# Fitting a helical minibinder to a basic surface of PF2053

A surface rich in lysine and arginine is a difficult one to bind. Its long, flexible side chains are already well solvated, so a binder must repay the cost of displacing water while also fitting the hydrophobic groups and exposed backbone between them. The site considered here, on the uncharacterized HTH-type transcriptional regulator PF2053 from Pyrococcus furiosus, presents this mixture.

Target sequence: MRRMDKVDLQLIKILSQNSRLTYRELAEMLGTTRQRVARKVDKLKKLGIIRKFTIIPNLEKLNYMYAILLIKVKATENIYQVAKVLKDHEDVKILELGVGKYNIIAHVLVPKDIKKAQEKVNDVIKEINGIEDLEVEFVSDIPKFELL

Starting minibinder, 86 residues: SKKKITREDFDKKVKELKKRADEIVEMVKNGASKEEVEDAIDEQFNVMYDFMMELKKQGDKELLKEMKAVGQALSKIADKALDKAQ

Structure prediction before any mutation:
């Protein structure tokens, strides 16, 4: 059971749209039993394919937004050490590592108040050594959020 | 494609799936490991799922409902077999 099959992929697709479906409902959709669905979900969790079950809150209605930090770390700096500092920061909600003009992208949860948002961005930036280049983009709205 | 699934095609598939389920039960009796039984069950499901998608594509809601019921019944047999496996 180390490989995903097509039913596992379909289960992931269904759950990515609505993970509040009960195992009974999923079993009815797939033509199987609750026990079979539970075993498949457990397998996908153990394989790390399902990382967690959570919600996607409407940040605007909570008076939050993201400040996106586009960071280029100096070549002499240990990027994984910088990433660890950011990963451990409570207000950094999404952290992406990559290649290109920027090698770190961090989404910082900030209040909509721009003065307080800038203060929080500055507090995060203070934790980082070896910044070669930095751009900050404030996200005013997220009209679409789908991961799969 | 060119062929619509008929009641005769459906009945033949159900017979095939029941035979596959019996083979899984025999695997357990012959000492198959839980991993081997689970892999056989997953393959059974893939075959059944493919057929359900074909029924769905041709819009046959009644045959699709029947196939899901067959799938649930065979899955109960498979679940019991897996519980007995080493």
């Amino acid at each position: 059971m180390r490989r995903m099959d097509k039913v596992d992929l379909q289960l992931i697709k269904i759950l990515s749209q609505n993970s509040r479906l009960t195992y009974r409902e999923l079993a009815e959709m797939l033509g199987t039993t609750r026990q079979r669905v539970a075993r498949k979900v457990d397998k996908l969790k153990k394989l790390g394919i399902i990382r967690k079950f959570t919600i996607i809150p409407n940040l605007e209605k909570l008076n939050y937004m993201y400040a996106i930090l586009l960071i280029k770390v100096k070549a002499t700096e240990n990027i994984y050490q910088v990433a660890k500092v950011l990963k451990d920061h409570e207000d950094v909600k999404i952290l992406e590592l990559g290649v290109g003009k920027y090698n770190i992208i961090a989404h910082v949860l900030v209040p909509k108040d721009i003065k307080k948002a800038q203060e929080k961005v500055n507090d995060v930036i203070k934790e980082i050594n070896g910044i070669e280049d930095l751009e900050v983009e404030f996200v005013s709205d997220i009209p679409k959020f789908e991961l799969l | 494609s060119k062929k619509k699934i008929t009641r005769e095609d459906f009945d033949k598939k159900v017979k095939e799936l029941k035979k596959r389920a019996d083979e899984i039960v025999e695997m357990v009796k012959n000492g198959a490991s839980k991993e081997e039984v689970e892999d056989a069950i997953d393959e059974q499901f893939n075959v059944m799922y493919d057929f359900m998608m074909e029924l769905k594509k041709q819009g046959d809601k009644e045959l699709l409902k029947e196939m899901k019921a067959v799938g649930q019944a065979l899955s109960k047999i498979a679940d019991k077999a897996l519980d007995k496996a080493q």

All structures and binding effects described here are computational predictions, with no experimental measurement behind them.

The binder meets the target with its second and third helices. Binder E38, D42, D50 and D79 form salt bridges with target R39, K40, K6 and R36, respectively. Binder F45 and Y49 supply aromatic surface, while helix 3 runs past the target's G31–T33 loop. Each trial mutates the best design so far, called the incumbent, and is compared with it. Residues belong to the binder unless marked as the target's.

## 1. D79W

D79, on helix 3, hydrogen-bonds to target T33 and pairs with target R36. Replacing it with tryptophan leaves the binder's predicted hold on the target far looser than the incumbent's.

The variant cannot be placed reliably on the target, so its contacts are unknown. Tryptophan removes a negative charge and adds considerable bulk, and either could upset this polar part of the interface. D79 stays.

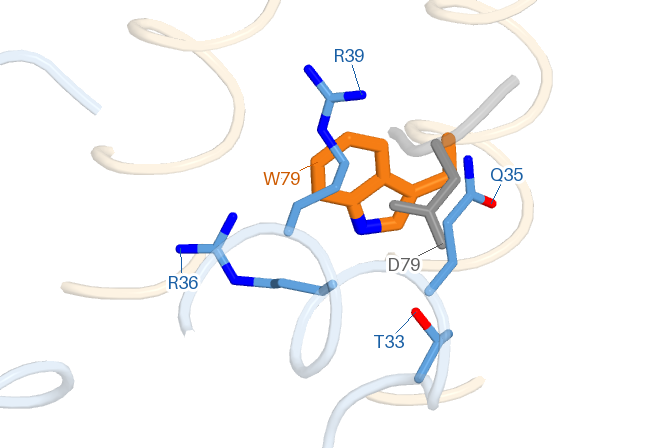
D79W beside target T33, Q35, R36 and R39, with the old side chain gray, the new one orange and target residues blue. Dashes in these pictures mark polar contacts in a single prediction; some don't hold up in repeat predictions, and the text doesn't count them.

## 2. F45G, N46D and M53F

On helix 2, F45 rests against target T32 and K40, N46 touches target D5, and M53 has no persistent partner. The modelled interaction between the target and this triple variant suffers, and the mutations are dropped.

G45 only grazes target V7. D46 gains a hydrogen bond to the backbone of target K6 but sits near the like charge of target D5. Glycine removes a large packing surface and tends to destabilize helices, making it a plausible cause, though this trial does not isolate it.

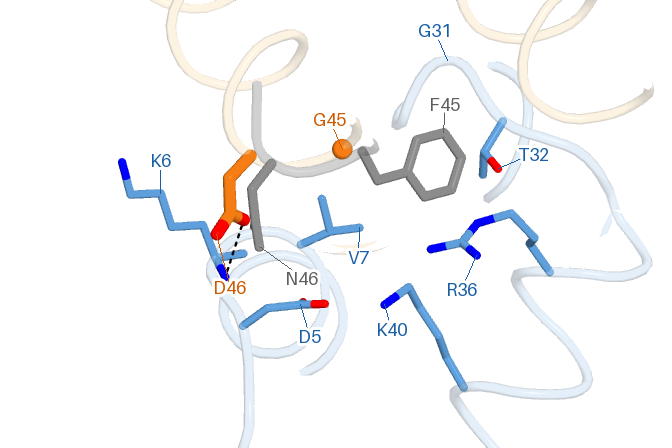
N46D and F45G among target D5, K6, V7, T32 and K40.

## 3. E38T, D50Q and K76N

E38 and D50 pair with target R39 and K6, whereas K76, on helix 3, only brushes target T33. Bearing neutral residues at all three positions, the binder is predicted to bind much less strongly.

No dependable bound arrangement emerges. Removing two salt bridges at once may cost too much attraction to a basic surface, but the individual effects cannot be separated. The starting design remains the incumbent.

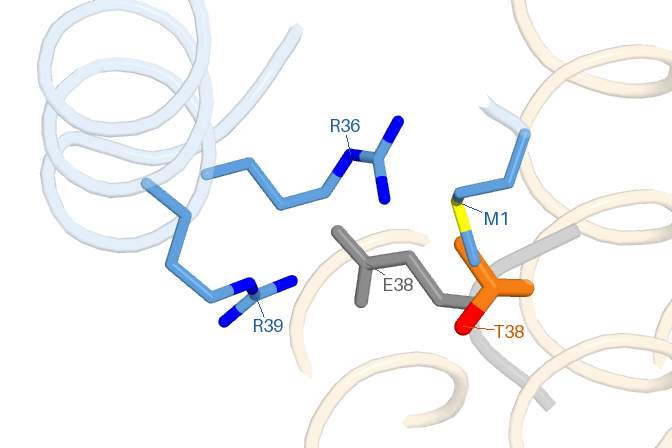
E38T with target M1, R36 and R39.

## 4. Q44N and A78L

Neither Q44 on helix 2 nor A78 on helix 3 makes lasting contact with the target. Given these two mutations, computed binding rises slightly, and both are carried forward.

The new residues also lack steady target partners, and F45 loses its contact with target K40, so the contacts do not explain the gain. A small adjustment of the binder's own packing is possible.

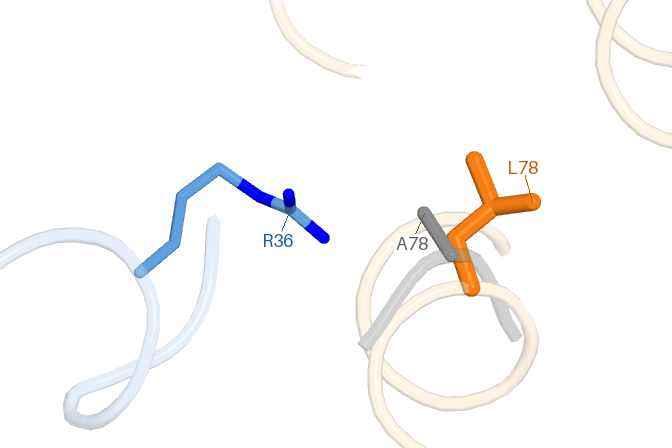
A78L shown with target R36.

## 5. K68D

In the incumbent, K68 of helix 3 donates a hydrogen bond to the backbone of target M29 and lies against target G31. Aspartate in its place shifts predicted binding sharply for the worse, so lysine is retained.

The variant's position on the target is uncertain. Target M29 lies near the end of a helix, where exposed carbonyl oxygens generally favor a positive donor. Aspartate cannot play that part, which suggests that local chemistry matters more here than the site's overall positive charge.

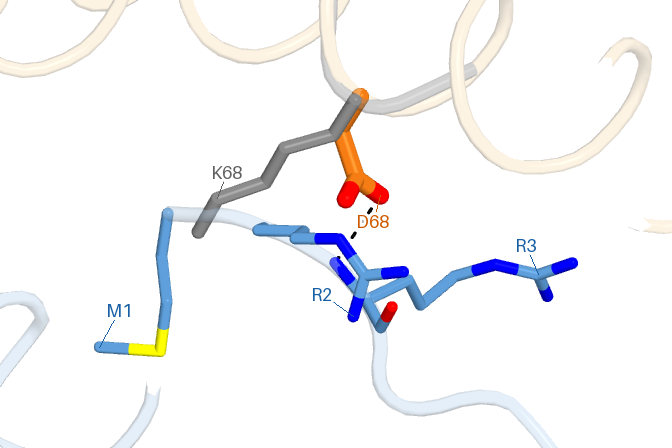
K68D, with the old binder laid onto the new pose and target M1, R2 and R3 drawn.

## 6. S75E

S75, on helix 3, hydrogen-bonds to target T32 and also touches target T33. Glutamate here leaves the predicted hold about as it was, and is not adopted.

E75 keeps the hydrogen bond and reaches target R36 to form a salt bridge. Meanwhile, the bridge between D42 and target K40 disappears, so gain and loss may roughly cancel.

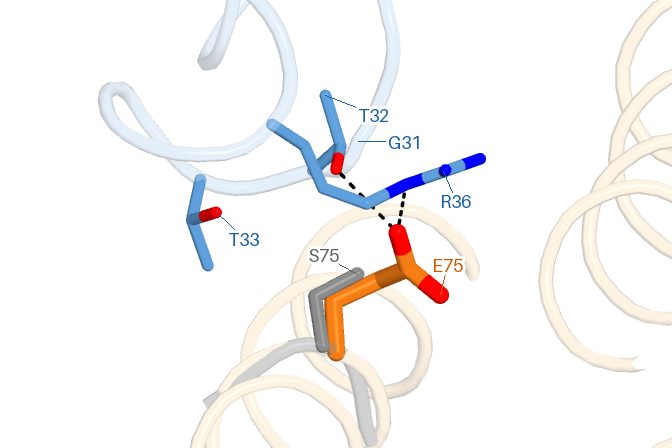
S75E beside target G31, T32, T33 and R36.

## 7. N46D, I77Q and L82V

N46 hydrogen-bonds to target D5, L82 leans on target R39, and I77 has no regular target contact. The computed interaction with this variant is essentially unaffected, and the incumbent stands.

V82 still reaches target R39. D46 again bonds to the backbone of target K6 while approaching target D5, perhaps balancing attraction against repulsion. Its tolerance here strengthens the suspicion that F45G drives the loss in trial 2.

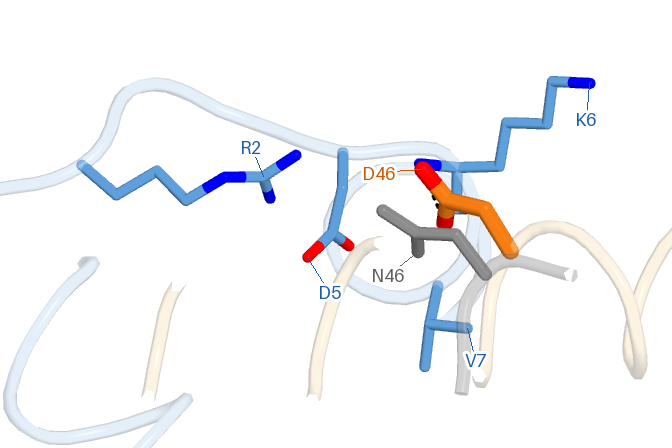
N46D among target R2, D5, K6 and V7.

## 8. D39W, G71Q and Q72R

D39 lightly touches target R2, and G71 skims target G31 and T32. Q72 fits against the same two loop residues, with a backbone-to-backbone hydrogen bond to target G31. Bearing the three substitutions, the binder is expected to bind far less strongly, and they are discarded.

The model offers no trustworthy contacts for the variant. Backbone pairing requires close approach, so adding a side chain at position 71 could crowd the loop, although either accompanying mutation might be responsible.

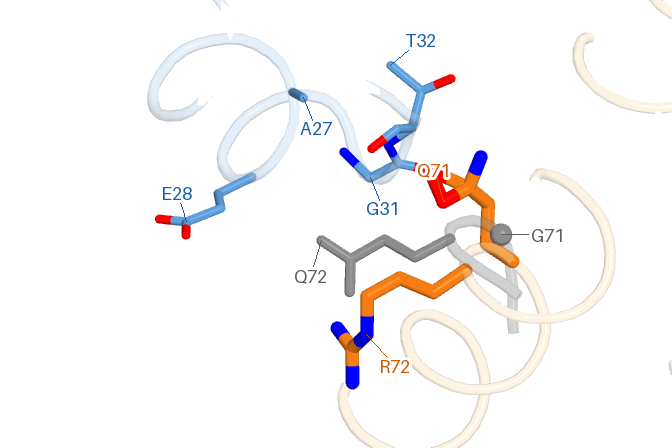
G71Q and Q72R with target A27, E28, G31 and T32.

## 9. S75D

This mutation replaces the serine that contacts target T32 and T33 with the shorter of the two acidic residues. Predicted binding stays about level, and the incumbent keeps serine.

Like glutamate, D75 hydrogen-bonds to target T32 and pairs with target R36. The cost of desolvating a carboxylate may offset the added bridge, particularly with D79 nearby on the same helix face.

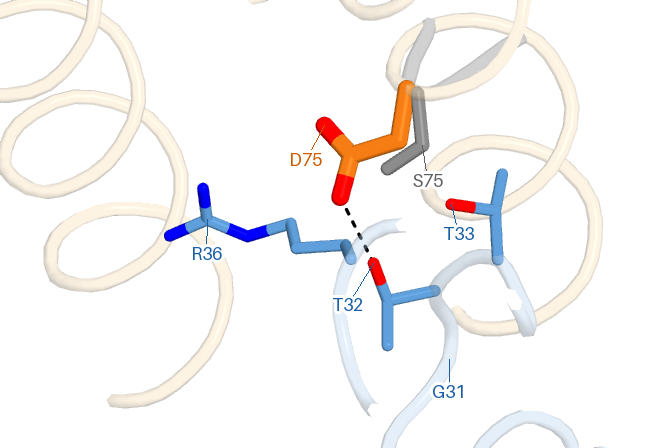
S75D beside target G31, T32, T33 and R36.

## 10. D50Q and K76L

D50 forms a salt bridge with target K6, and K76 makes marginal contact with target T33. Placed together in the incumbent, these mutations leave modelled binding roughly where it was, and neither is kept.

Q50 scarcely reaches target K6, while L76 settles against target T33. Either the bridge is dispensable or other contacts compensate, including a restored pairing of E38 with target R39. D50Q therefore need not be the source of the large loss in trial 3.

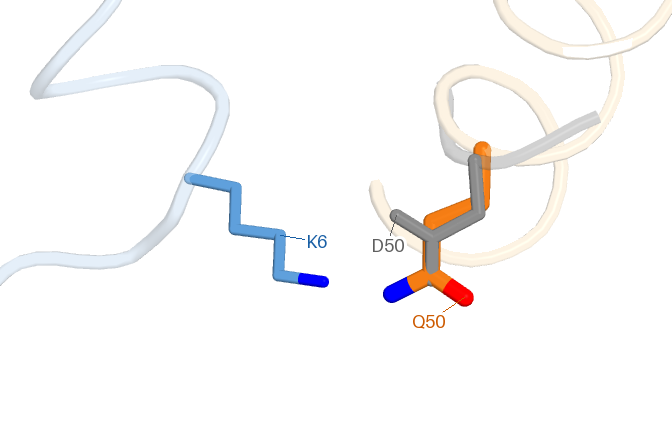
D50Q next to target K6.

## 11. M48R, Y49F and E54K

Along helix 2, M48 brushes target L30 and G31, Y49 lies across target K6, V7 and Q10, and E54 has no stable partner. The three mutations leave the predicted hold tighter, and the variant becomes the incumbent.

R48 hydrogen-bonds to the backbone of target G31, F49 keeps the tyrosine's three neighbors, and K54 makes no steady contact. Elsewhere, E38 gains bridges to target R36 and R39. A second positive donor to the target's backbone, alongside K68, is an appealing explanation, but the credit belongs to the set.

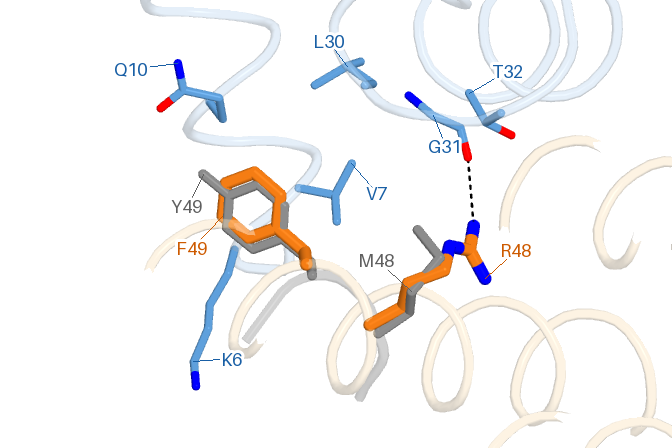
Y49F and M48R with target K6, V7, Q10, L30 and G31.

## 12. S75D

In the new incumbent, S75 still hydrogen-bonds to target T32 and touches target T33. The predicted interaction between the target and the S75D variant benefits, and the mutation is carried forward.

D75 retains the hydrogen bond without the salt bridge seen in trial 9, and F45 regains contact with target L30. The same mutation is neutral in that earlier trial, so its value depends on the background. The more positive binder produced by trial 11 may accommodate another acid better, or may sit slightly differently; the contacts do not settle the question.

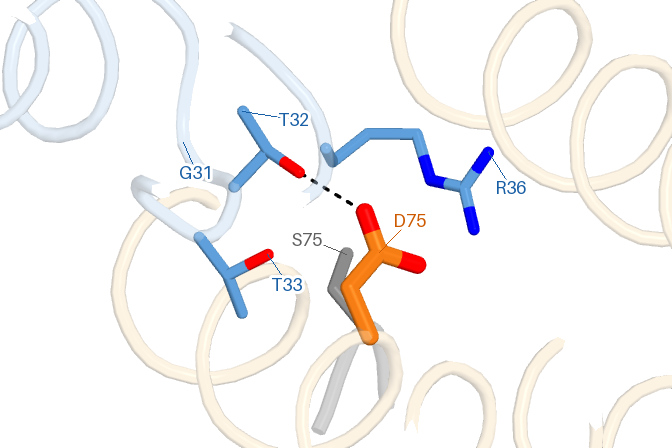
S75D with target G31, T32, T33 and R36.

## 13. F45L, M52Q and K54R

F45 now spans target V7, L30, T32, R36 and K40. M52 just reaches target L30, and K54 has no consistent contact. Bearing these three substitutions, the binder binds with about the same computed strength, so the incumbent is unchanged.

L45 keeps target V7, T32 and R36 but loses the other two neighbors. Q52 adds a hydrogen bond to the backbone of target L30, and N46 and K68 gain bonds to the target's backbone too. These may make up for the smaller side chain.

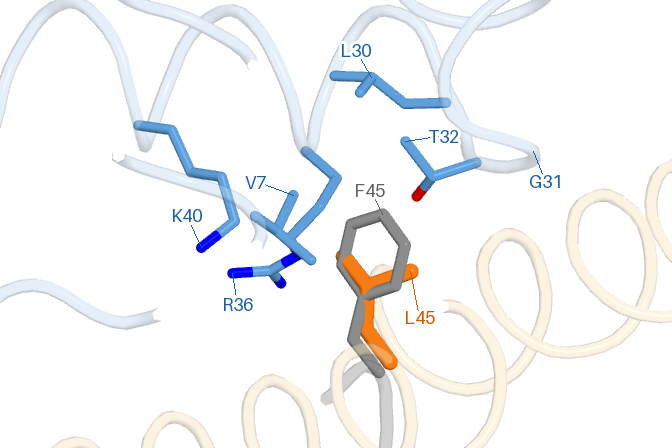
F45L among target V7, L30, T32, R36 and K40.

## 14. D39I, F49Q and K68V

D39 and K68 hydrogen-bond to the backbones of target M1 and M29, respectively, while F49 covers target K6, V7 and Q10. Given these mutations, predicted binding drops steeply, and the variant is set aside.

Both hydrogen bonds vanish, although V68 still touches target G31. Q49 keeps target V7 and bonds to the backbone of target L30, but gives up target K6 and Q10. The result agrees with trial 5 in suggesting a need for a donor at position 68, though the other two changes could matter as much.

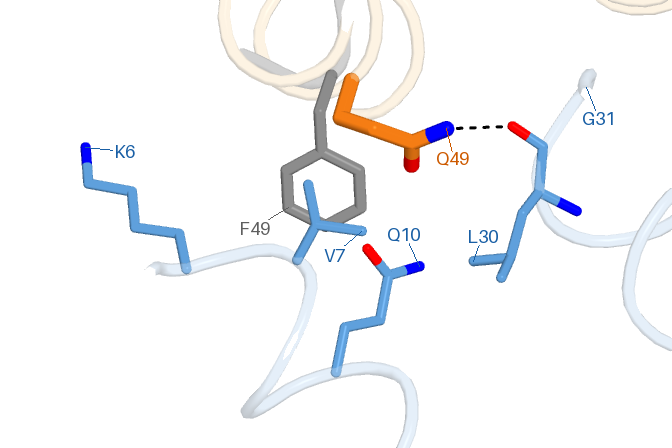
F49Q with target K6, V7, Q10, L30 and G31.

## 15. F45L

Here leucine alone replaces the ring that contacts target V7, L30, T32, R36 and K40. Placed in the incumbent, it shifts modelled binding slightly for the worse, and phenylalanine stays.

L45 retains only target V7 and T32. The broader ring probably fills this space better, with leucine a near substitute whose small deficit appears to be offset by its companion mutations in trial 13.

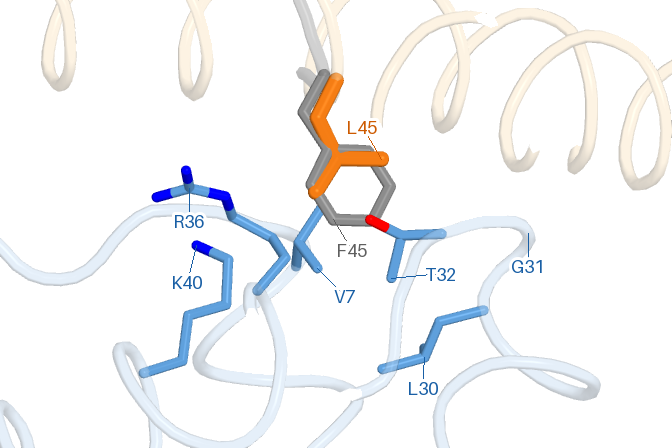
F45L beside target V7, L30, T32, R36 and K40.

## The resulting design and what the target favors

The best design is the incumbent established in trial 12, carrying Q44N, M48R, Y49F, E54K, S75D and A78L. Its predicted binding is far better than that of the starting design, and its interface is modelled with confidence.

Final sequence: SKKKITREDFDKKVKELKKRADEIVEMVKNGASKEEVEDAIDENFNVRFDFMMKLKKQGDKELLKEMKAVGQALDKILDKALDKAQ

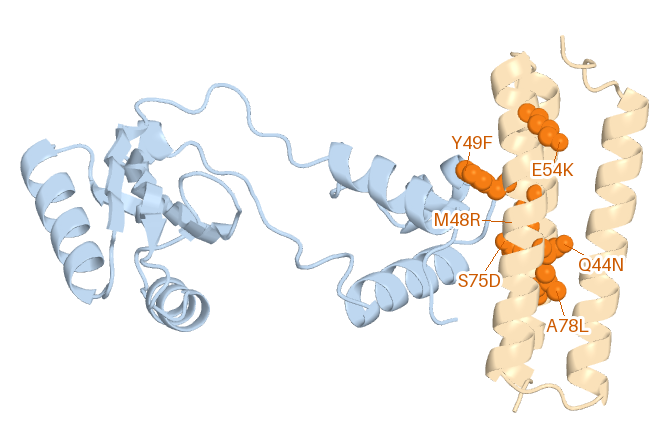
The final complex, with the target pale blue, the binder pale orange and side chains that differ from the start as orange spheres.

The predictions favor an aromatic center on helix 2, with F45 reaching from target V7 and L30 to target R36 and K40, and F49 covering target K6, V7 and Q10. Leucine at 45 costs little, whereas variants containing glycine at 45 or glutamine at 49 fare worse.

Around this center, they favor acids facing the target's basic side chains: E38 and D79 at target R36, D42 at target K40, and D83 at target R39. The bridge from D50 to target K6 appears more negotiable. Position 75 suits a hydrogen-bonding partner for target T32, with aspartate preferred over serine only once the mutations of trial 11 are present.

At the backbone of target M29 and G31, the favored design instead offers positive donors, K68 and R48, and keeps G71 and Q72 beside the loop. The clearest changes to avoid are aspartate at 68 and tryptophan at 79. Combinations that strip several interface acids or add bulk at 71 and 72 are also disfavored, and an extra salt bridge does not by itself ensure better predicted binding.